Reshaping a nanobody interface against Q9FT69

The starting design is a 121-residue nanobody that rests its CDR2, its CDR3 and a face of its framework against the target, the protein with UniProt accession Q9FT69. All structures and outcomes here are computed, and none has been confirmed by experiment.

Target sequence: LSTWVAHKDCLVLAATGSGKSLCFQIPALLTGKVVVVISPLISLMHDQCLKLSRHKVSACFLGSGQLDNCIEEKAMQGMYQIIYVCPETVVRLIKPLQKLAKTHGIALFAIDEAHCVSKWGHDFRPHYRKLSVLRENFCASNLEFLEYDVPIMALTATATVNVQEDILESLHLSKET

Starting design: QLQLVETGGGLVKPGGSLRLSCVVSGFTFSHYAMAWVRQAPGKELEWVSGISPSGGRIYYKDSVKGRFTISTDNAKNTLYLQMSSLKPEDTAVYYCARYSRDWYKTMFDYWGQGTQVTVSS

The two are predicted to dock like this:
């Protein structure tokens, strides 16, 4: 948690059920800024949004599986503290998300199930390899209104050293974690 | 008075089939997306399937694709879940739920009481 306060990227290795989602939920609550979470499955996003709804945290998901066409517009207007998004959808939404970062702030991008970026992992998903665009499009050198790069938090329950290195390299993350 | 009432649960052997129904009253059924959500003993709520108000968009959890079919009958204000090739891991209480139009406040604003599905030898 201290890493996102220092505006730095991190890789979180935590077992399923150990409260790993709190690592990105607490920054949203503490800063009042939006947290964007990349997730690989419609069912995972549904379950997370349902869980947050029961704890009275405003959240939504965007992309395939979303049945309400108005949710995306409301999310980009800053209505939800936590926005789950599938990998292909976040790439499409880069420019709206830059506007959201300007108007409401984005505390961090959380890449959940980050092992999906690695062909060496058990659950490779090709769209995860495109997520390096987050670093490229949310850095202070490219966005004049940003004082610091928006931190990227990669999270996974299981990763060998090779998978961890592939995550850091493919997503262009610093090794300061 | 808004109500969602599930029926059709029961005990079935692995490989068997069940059809769950959720009869709805108190709102215009054709205006809301609906979902089936389940909870196994000791587990958290788990989304299973969702269907748009028109029935034109349907989504499933990967583990149930090809085995479960969600559908609606607007004339009867009824949501269905046809379950086939049932497995022991499908054992749960199954709820029908209505998607809220205001996700800022809640994701599902109304729930049924649930119906028990048990898949056992």
């Amino acid at each position: 948690l201290s890493t996102w306060v220092a505006h730095k990227d991190c890789l979180v290795l935590a077992a399923t059920g150990s409260g790993k989602s709190l690592c990105f939920q607490i920054p949203a609550l503490l800063t009042g800024k939006v947290v964007v979470v990349i997730s690989p499955l419609i069912s995972l996003m549904h379950d997370q949004c349902l869980k947050l709804s029961r704890h009275k945290v405003s959240a939504c998901f965007l992309g395939s599986g979303q049945l309400d066409n108005c949710i995306e517009e409301k999310a980009m207007q800053g209505m939800y503290q936590i926005i789950y998004v599938c990998p292909e959808t976040v790439v499409r939404l880069i420019k709206p998300l830059q506007k959201l970062a300007k108007t409401h702030g984005i505390a961090l991008f959380a890449i959940d199930e980050a092992h999906c970026v690695s062909k060496w992992g058990h659950d490779f998903r090709p769209h995860y390899r495109k997520l390096s665009v987050l670093r490229e499009n949310f850095c202070a050198s490219n966005l004049e209104f940003l004082e610091y790069d928006v931190p990227i938090m990669a999270l996974t329950a299981t990763a060998t050293v090779n998978v961890q290195e592939d995550i850091l390299e493919s997503l262009h993350l610093s090794k300061e974690t | 008075q808004l109500q969602l009432v599930e029926t059709g649960g029961g005990l079935v052997k692995p490989g068997g089939s069940l059809r769950l129904s959720c009869v709805v009253s108190g709102f215009t059924f054709s205006h809301y997306a609906m979902a089936w959500v389940r909870q196994a003993p000791g587990k958290e709520l788990e989304w299973v399937s969702g269907i748009s108000p028109s029935g034109g968009r349907i989504y499933y959890k990967d583990s149930v694709k090809g085995r479960f079919t969600i559908s609606t009958d607007n004339a009867k204000n009824t949501l269905y879940l046809q379950m086939s090739s049932l497995k022991p891991e499908d054992t749960a209480v199954y709820y029908c739920a209505r998607y809220s139009r205001d996700w800022y406040k809640t994701m599902f604003d109304y729930w049924g009481q649930g119906t028990q599905v048990t898949v056992s030898s």

Numbering is sequential along each chain and follows no antibody scheme. The binder's Trp47, Tyr99 and Met107 gather around target His46, while its Leu45, Met107, Phe108 and Trp111 cover Leu50 on the same target helix. Binder Ala33, Arg57 and Tyr59 meet a target loop at Leu67, and binder Trp103 lies against a patch that includes target Phe61, Ile71 and Tyr80. Each trial is compared with the parent, the best design so far.

Trial 1 makes Y104I in CDR3. The variant is predicted to bind on par with the parent. Tyr104 lies against target Ser58 and Met79, whereas isoleucine meets Met79 and Tyr80. Binder Asp102 gains a salt bridge to target Lys74 and a backbone hydrogen bond to target Tyr80, but binder Trp103 loses its contact with that tyrosine. These shifts may cancel, and the parent stays.

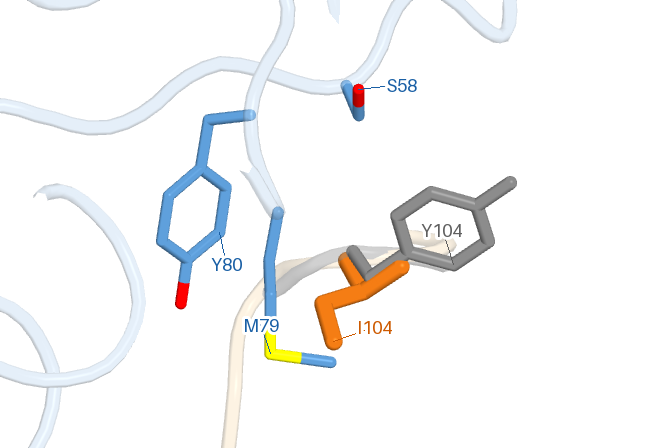
Y104I is shown with the old side chain in gray, the new one in orange and target Ser58, Met79 and Tyr80 in blue. Dashes in these pictures mark polar contacts in a single prediction; a bond that most other predictions lack is treated as absent in the text.

Trial 2 pairs S52V with R57W in CDR2. Predicted affinity goes down sharply, and both are discarded. Ser52 only grazes target Leu67, but Arg57 leans on it and hydrogen-bonds to target Asn69 and the backbone of Gln66 and Leu67. The variant cannot be placed reliably on the target. Tryptophan probably cannot replace arginine's spread of hydrogen bond donors, although the valine may share the blame.

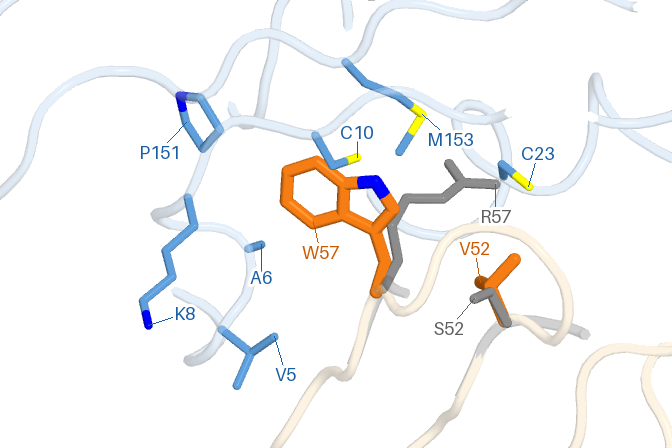
R57W and S52V appear with the parent laid onto the variant's pose, along with target residues including Val5, Ala6 and Lys8.

Trial 3 combines R98K, Y104T and K105R in CDR3. With these made, predicted binding is poorer, so the parent stays. Threonine trades target Ser58 for Tyr80 and keeps Met79, as isoleucine does. Before and after, binder position 98 has no stable target contact and position 105 only brushes target Ser53. The contacts do not explain the loss.

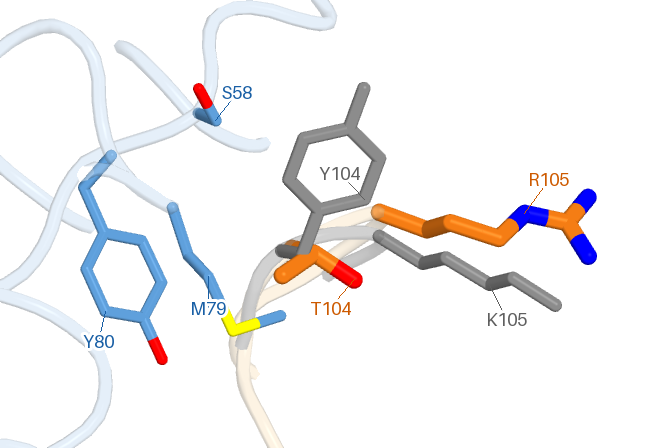
Y104T and K105R are drawn with target Ser58, Met79 and Tyr80.

Trial 4 makes Y104T and K105E. The variant is expected to bind slightly more weakly than the parent and is set aside. Thr104 again meets target Met79 and Tyr80. Glu105 reverses a charge but, like the lysine, hardly reaches target Ser53, leaving no clear cause.

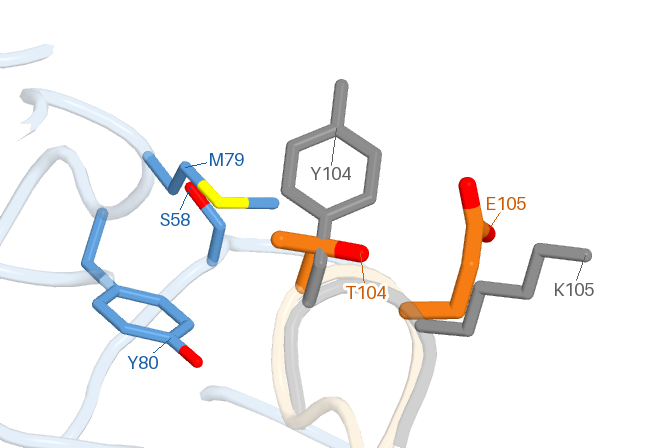
Y104T and K105E are drawn with target Ser58, Met79 and Tyr80.

Trial 5 joins H31W in CDR1 to R101K and Y104T. Predicted affinity goes up slightly, and this variant becomes the parent. Neither residue at binder position 31 engages the target, and Lys101 skims target Asp68 and Lys74 as the arginine does. Thr104 makes the same contacts as in the two preceding variants, which suggests that its companions account for the differing results, in ways the contacts do not reveal.

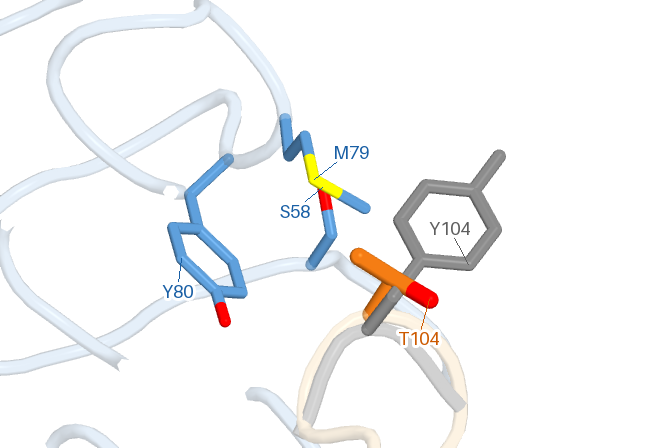
Y104T is shown beside target Ser58, Met79 and Tyr80.

Trial 6 makes S52F, R57Q and M107Y. With these, binding is predicted to be far poorer, and the parent stays. No dependable pose emerges. Besides Arg57's hydrogen bonds, the variant gives up Met107, whose flexible side chain fits against target His46, Cys49 and Leu50. It also puts a bulky ring where Ser52 grazes target Leu67. Any of the three could be responsible.

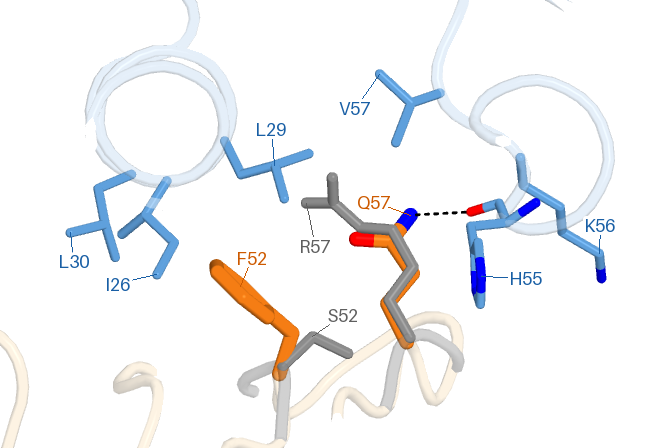
R57Q and S52F appear with the parent laid onto the variant's pose, along with target residues including Ile26, Leu29 and His55.

Trial 7 brings W31S, A33N, G50S and K101R. The variant is predicted to bind more strongly than the parent, and all four carry forward. Asn33 keeps alanine's contact with target Leu67, and Ser50 in CDR2 lightly touches target His46 as well as Leu67. Binder positions 31 and 101 remain peripheral. Binder Phe108 gains contact with target His46, while Trp47 loses its hydrogen bond there and Tyr99 leaves target Leu67. The larger side chains at 33 and 50 may resettle the interface, but no substitution is isolated.

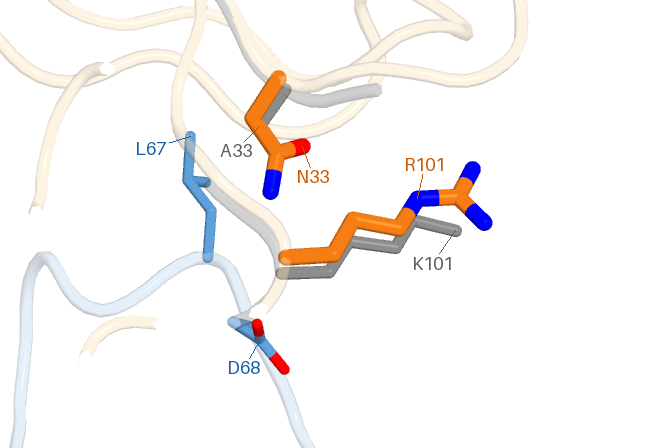
A33N and K101R are drawn with target Leu67 and Asp68.

Trial 8 makes S31R, K65Q in the framework, and R101K. Predicted affinity stays about the same, and the parent is kept. Binder positions 31 and 65 have no lasting target contact in either form, and position 101 keeps its positive charge at the fringe of target Asp68 and Lys74.

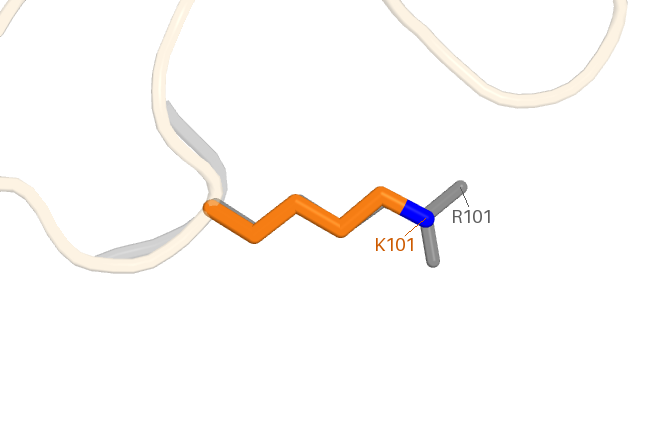
R101K is shown with no target residue close enough to draw.

Trial 9 pairs S31Y with S54K in CDR2. If these are made, binding is expected to be comparable, so neither is kept. Like the serines they replace, the larger side chains find no steady partner on the target, which probably explains why added bulk and charge do so little.

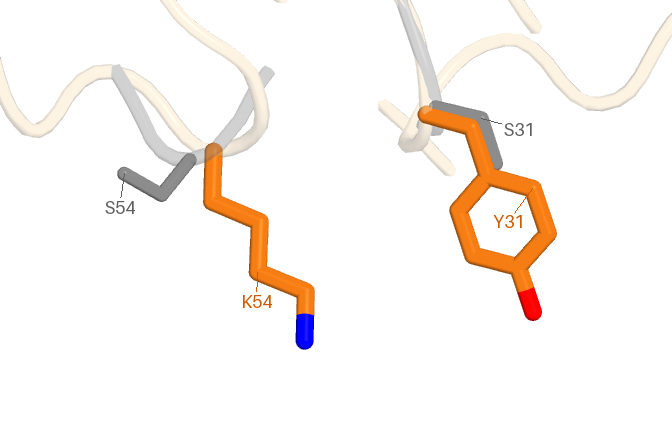
S31Y and S54K are shown with no target residue close enough to draw.

Trial 10 combines S50T, R101K and K105R. The variant is predicted to bind about as well as the parent, which stays. Threonine, with its extra methyl group, makes fuller contact with target Leu67, but binder Arg57 loses its hydrogen bond to that residue's backbone, perhaps an even trade. The two CDR3 substitutions preserve charge and add no contact.

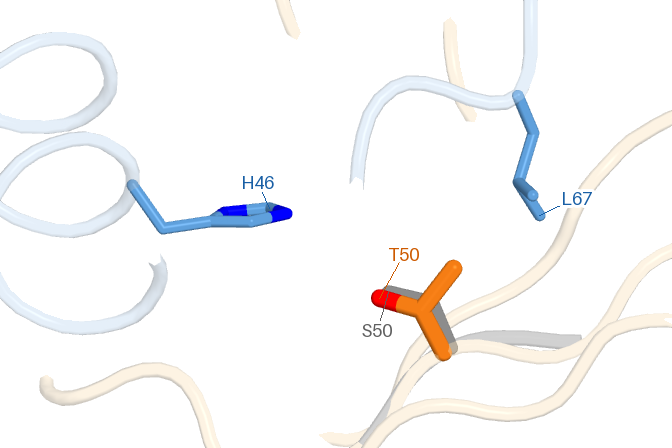
S50T is shown beside target His46 and Leu67.

Trial 11 makes S50N and S52N. Predicted affinity goes up slightly, giving a new parent. Where serine only brushes the target, Asn50 rests on target Leu67 and hydrogen-bonds to the backbone of Gly65. An amide suits a loop with exposed backbone groups. Asn52 still just grazes target Leu67, so Asn50 is the likelier contributor, though neither is tested alone.

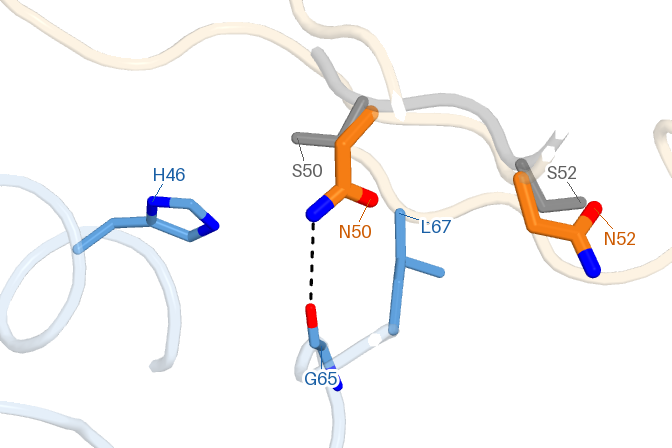
S50N and S52N are drawn with target His46, Gly65 and Leu67.

Trial 12 pairs the framework substitution K61R with R101K. With both made, predicted binding is comparable, and the parent stays. Arg61 keeps lysine's contact with target Ser43 and adds a salt bridge to target Asp47, while Lys101 skims only target Lys74. The bridge may earn little because pairing charges costs them favorable contact with water.

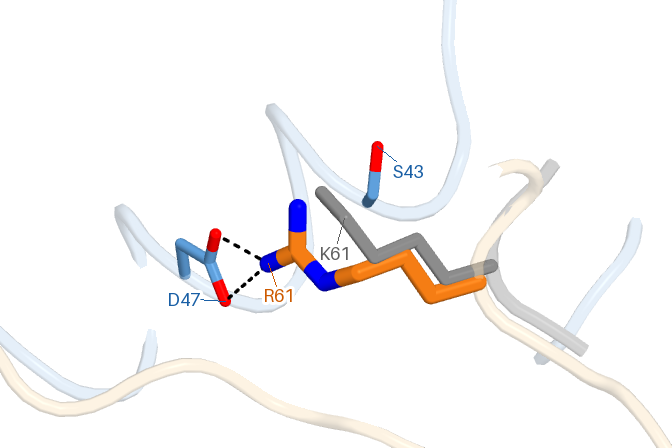
K61R is shown beside target Ser43 and Asp47.

Trial 13 makes Y59Q in CDR2. The variant is expected to bind on par with the parent and is not adopted. Tyr59 spans target Ser64, Gly65 and Leu67, while glutamine meets only Gly65. Binder Asn50 loses its hydrogen bond, and Arg57 exchanges its bonds to target Leu67 and Asn69 for one to the Ser64 backbone. The contacts do not explain why these losses are tolerated.

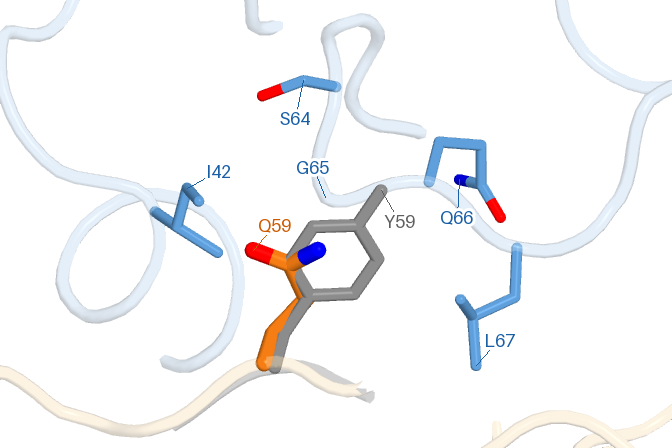
Y59Q is drawn with target Ile42, Ser64, Gly65, Gln66 and Leu67.

Trial 14 combines R57N with Y99D in CDR3. Predicted affinity goes down steeply, and both are discarded. The shorter Asn57 still touches target Leu67 but makes none of arginine's hydrogen bonds. Asp99 loses both the packing and the hydrogen bond that tyrosine offers target His46. Binder Trp47, Asn50 and Lys61 also lose contacts, and binder Glu46 approaches the like charge of target Asp47. New contacts from binder Val37 and Tyr59 apparently cannot compensate. Either substitution could drive the fall.

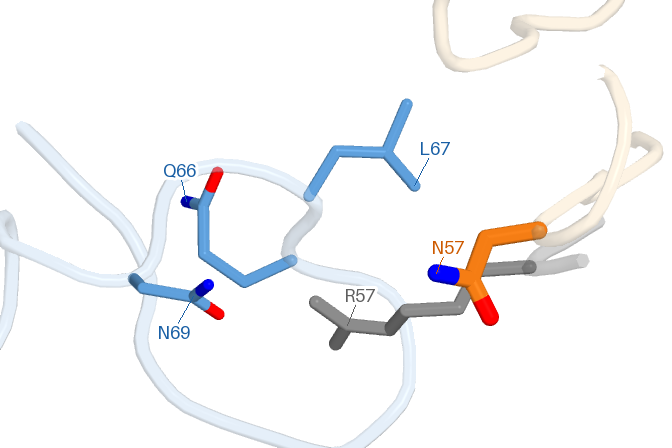
R57N is shown beside target Gln66, Leu67 and Asn69.

Trial 15 makes R101K and K105R. If these are made, binding is expected to be comparable, and the parent stays. Binder position 101 still skims target Asp68 and Lys74, and position 105 holds no steady contact. This tolerance hints that K105R is not the main problem in trial 3, although the parent differs.

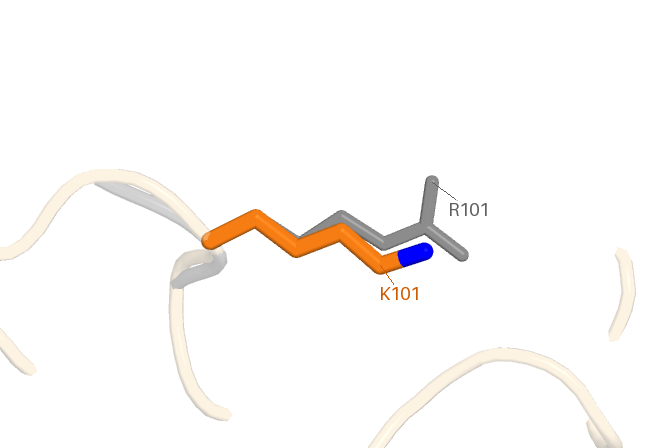
R101K appears with no target residue near enough to draw.

The best design overall comes from trial 11 and carries H31S, A33N, G50N, S52N and Y104T relative to the start. It is predicted to bind far better than the starting design, with moderate confidence in the modelled interface.

Final design: QLQLVETGGGLVKPGGSLRLSCVVSGFTFSSYNMAWVRQAPGKELEWVSNINPSGGRIYYKDSVKGRFTISTDNAKNTLYLQMSSLKPEDTAVYYCARYSRDWTKTMFDYWGQGTQVTVSS

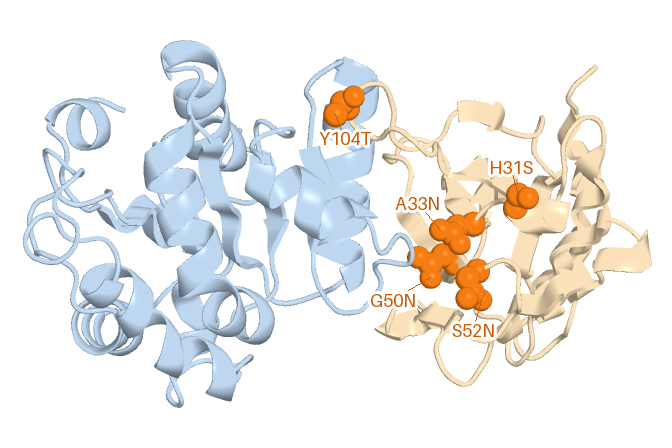
The final complex shows the target in pale blue, the binder in pale orange and the side chains that differ from the start as orange spheres.

The predictions favor a binder that covers target His46 and Leu50 with aromatic and hydrophobic side chains, here Leu45, Trp47, Tyr99, Met107, Phe108 and Trp111, and sets Trp103 against target Phe61, Ile71 and Tyr80. Most of these are never varied, so their case rests on modelled contacts. Along the target loop from Gly65 to Asn69, the predictions favor side chains that hydrogen-bond to backbone while leaning on Leu67: arginine at binder position 57 and, more tentatively, asparagine at 50. Binder position 59 accepts tyrosine or glutamine, 104 accepts smaller branched side chains, and 31 and 101 show no clear preference among the residues tried. The combinations to avoid replace Arg57 while also putting a hydrophobic residue at 52 or removing Tyr99 or Met107, since every large predicted loss is of that kind.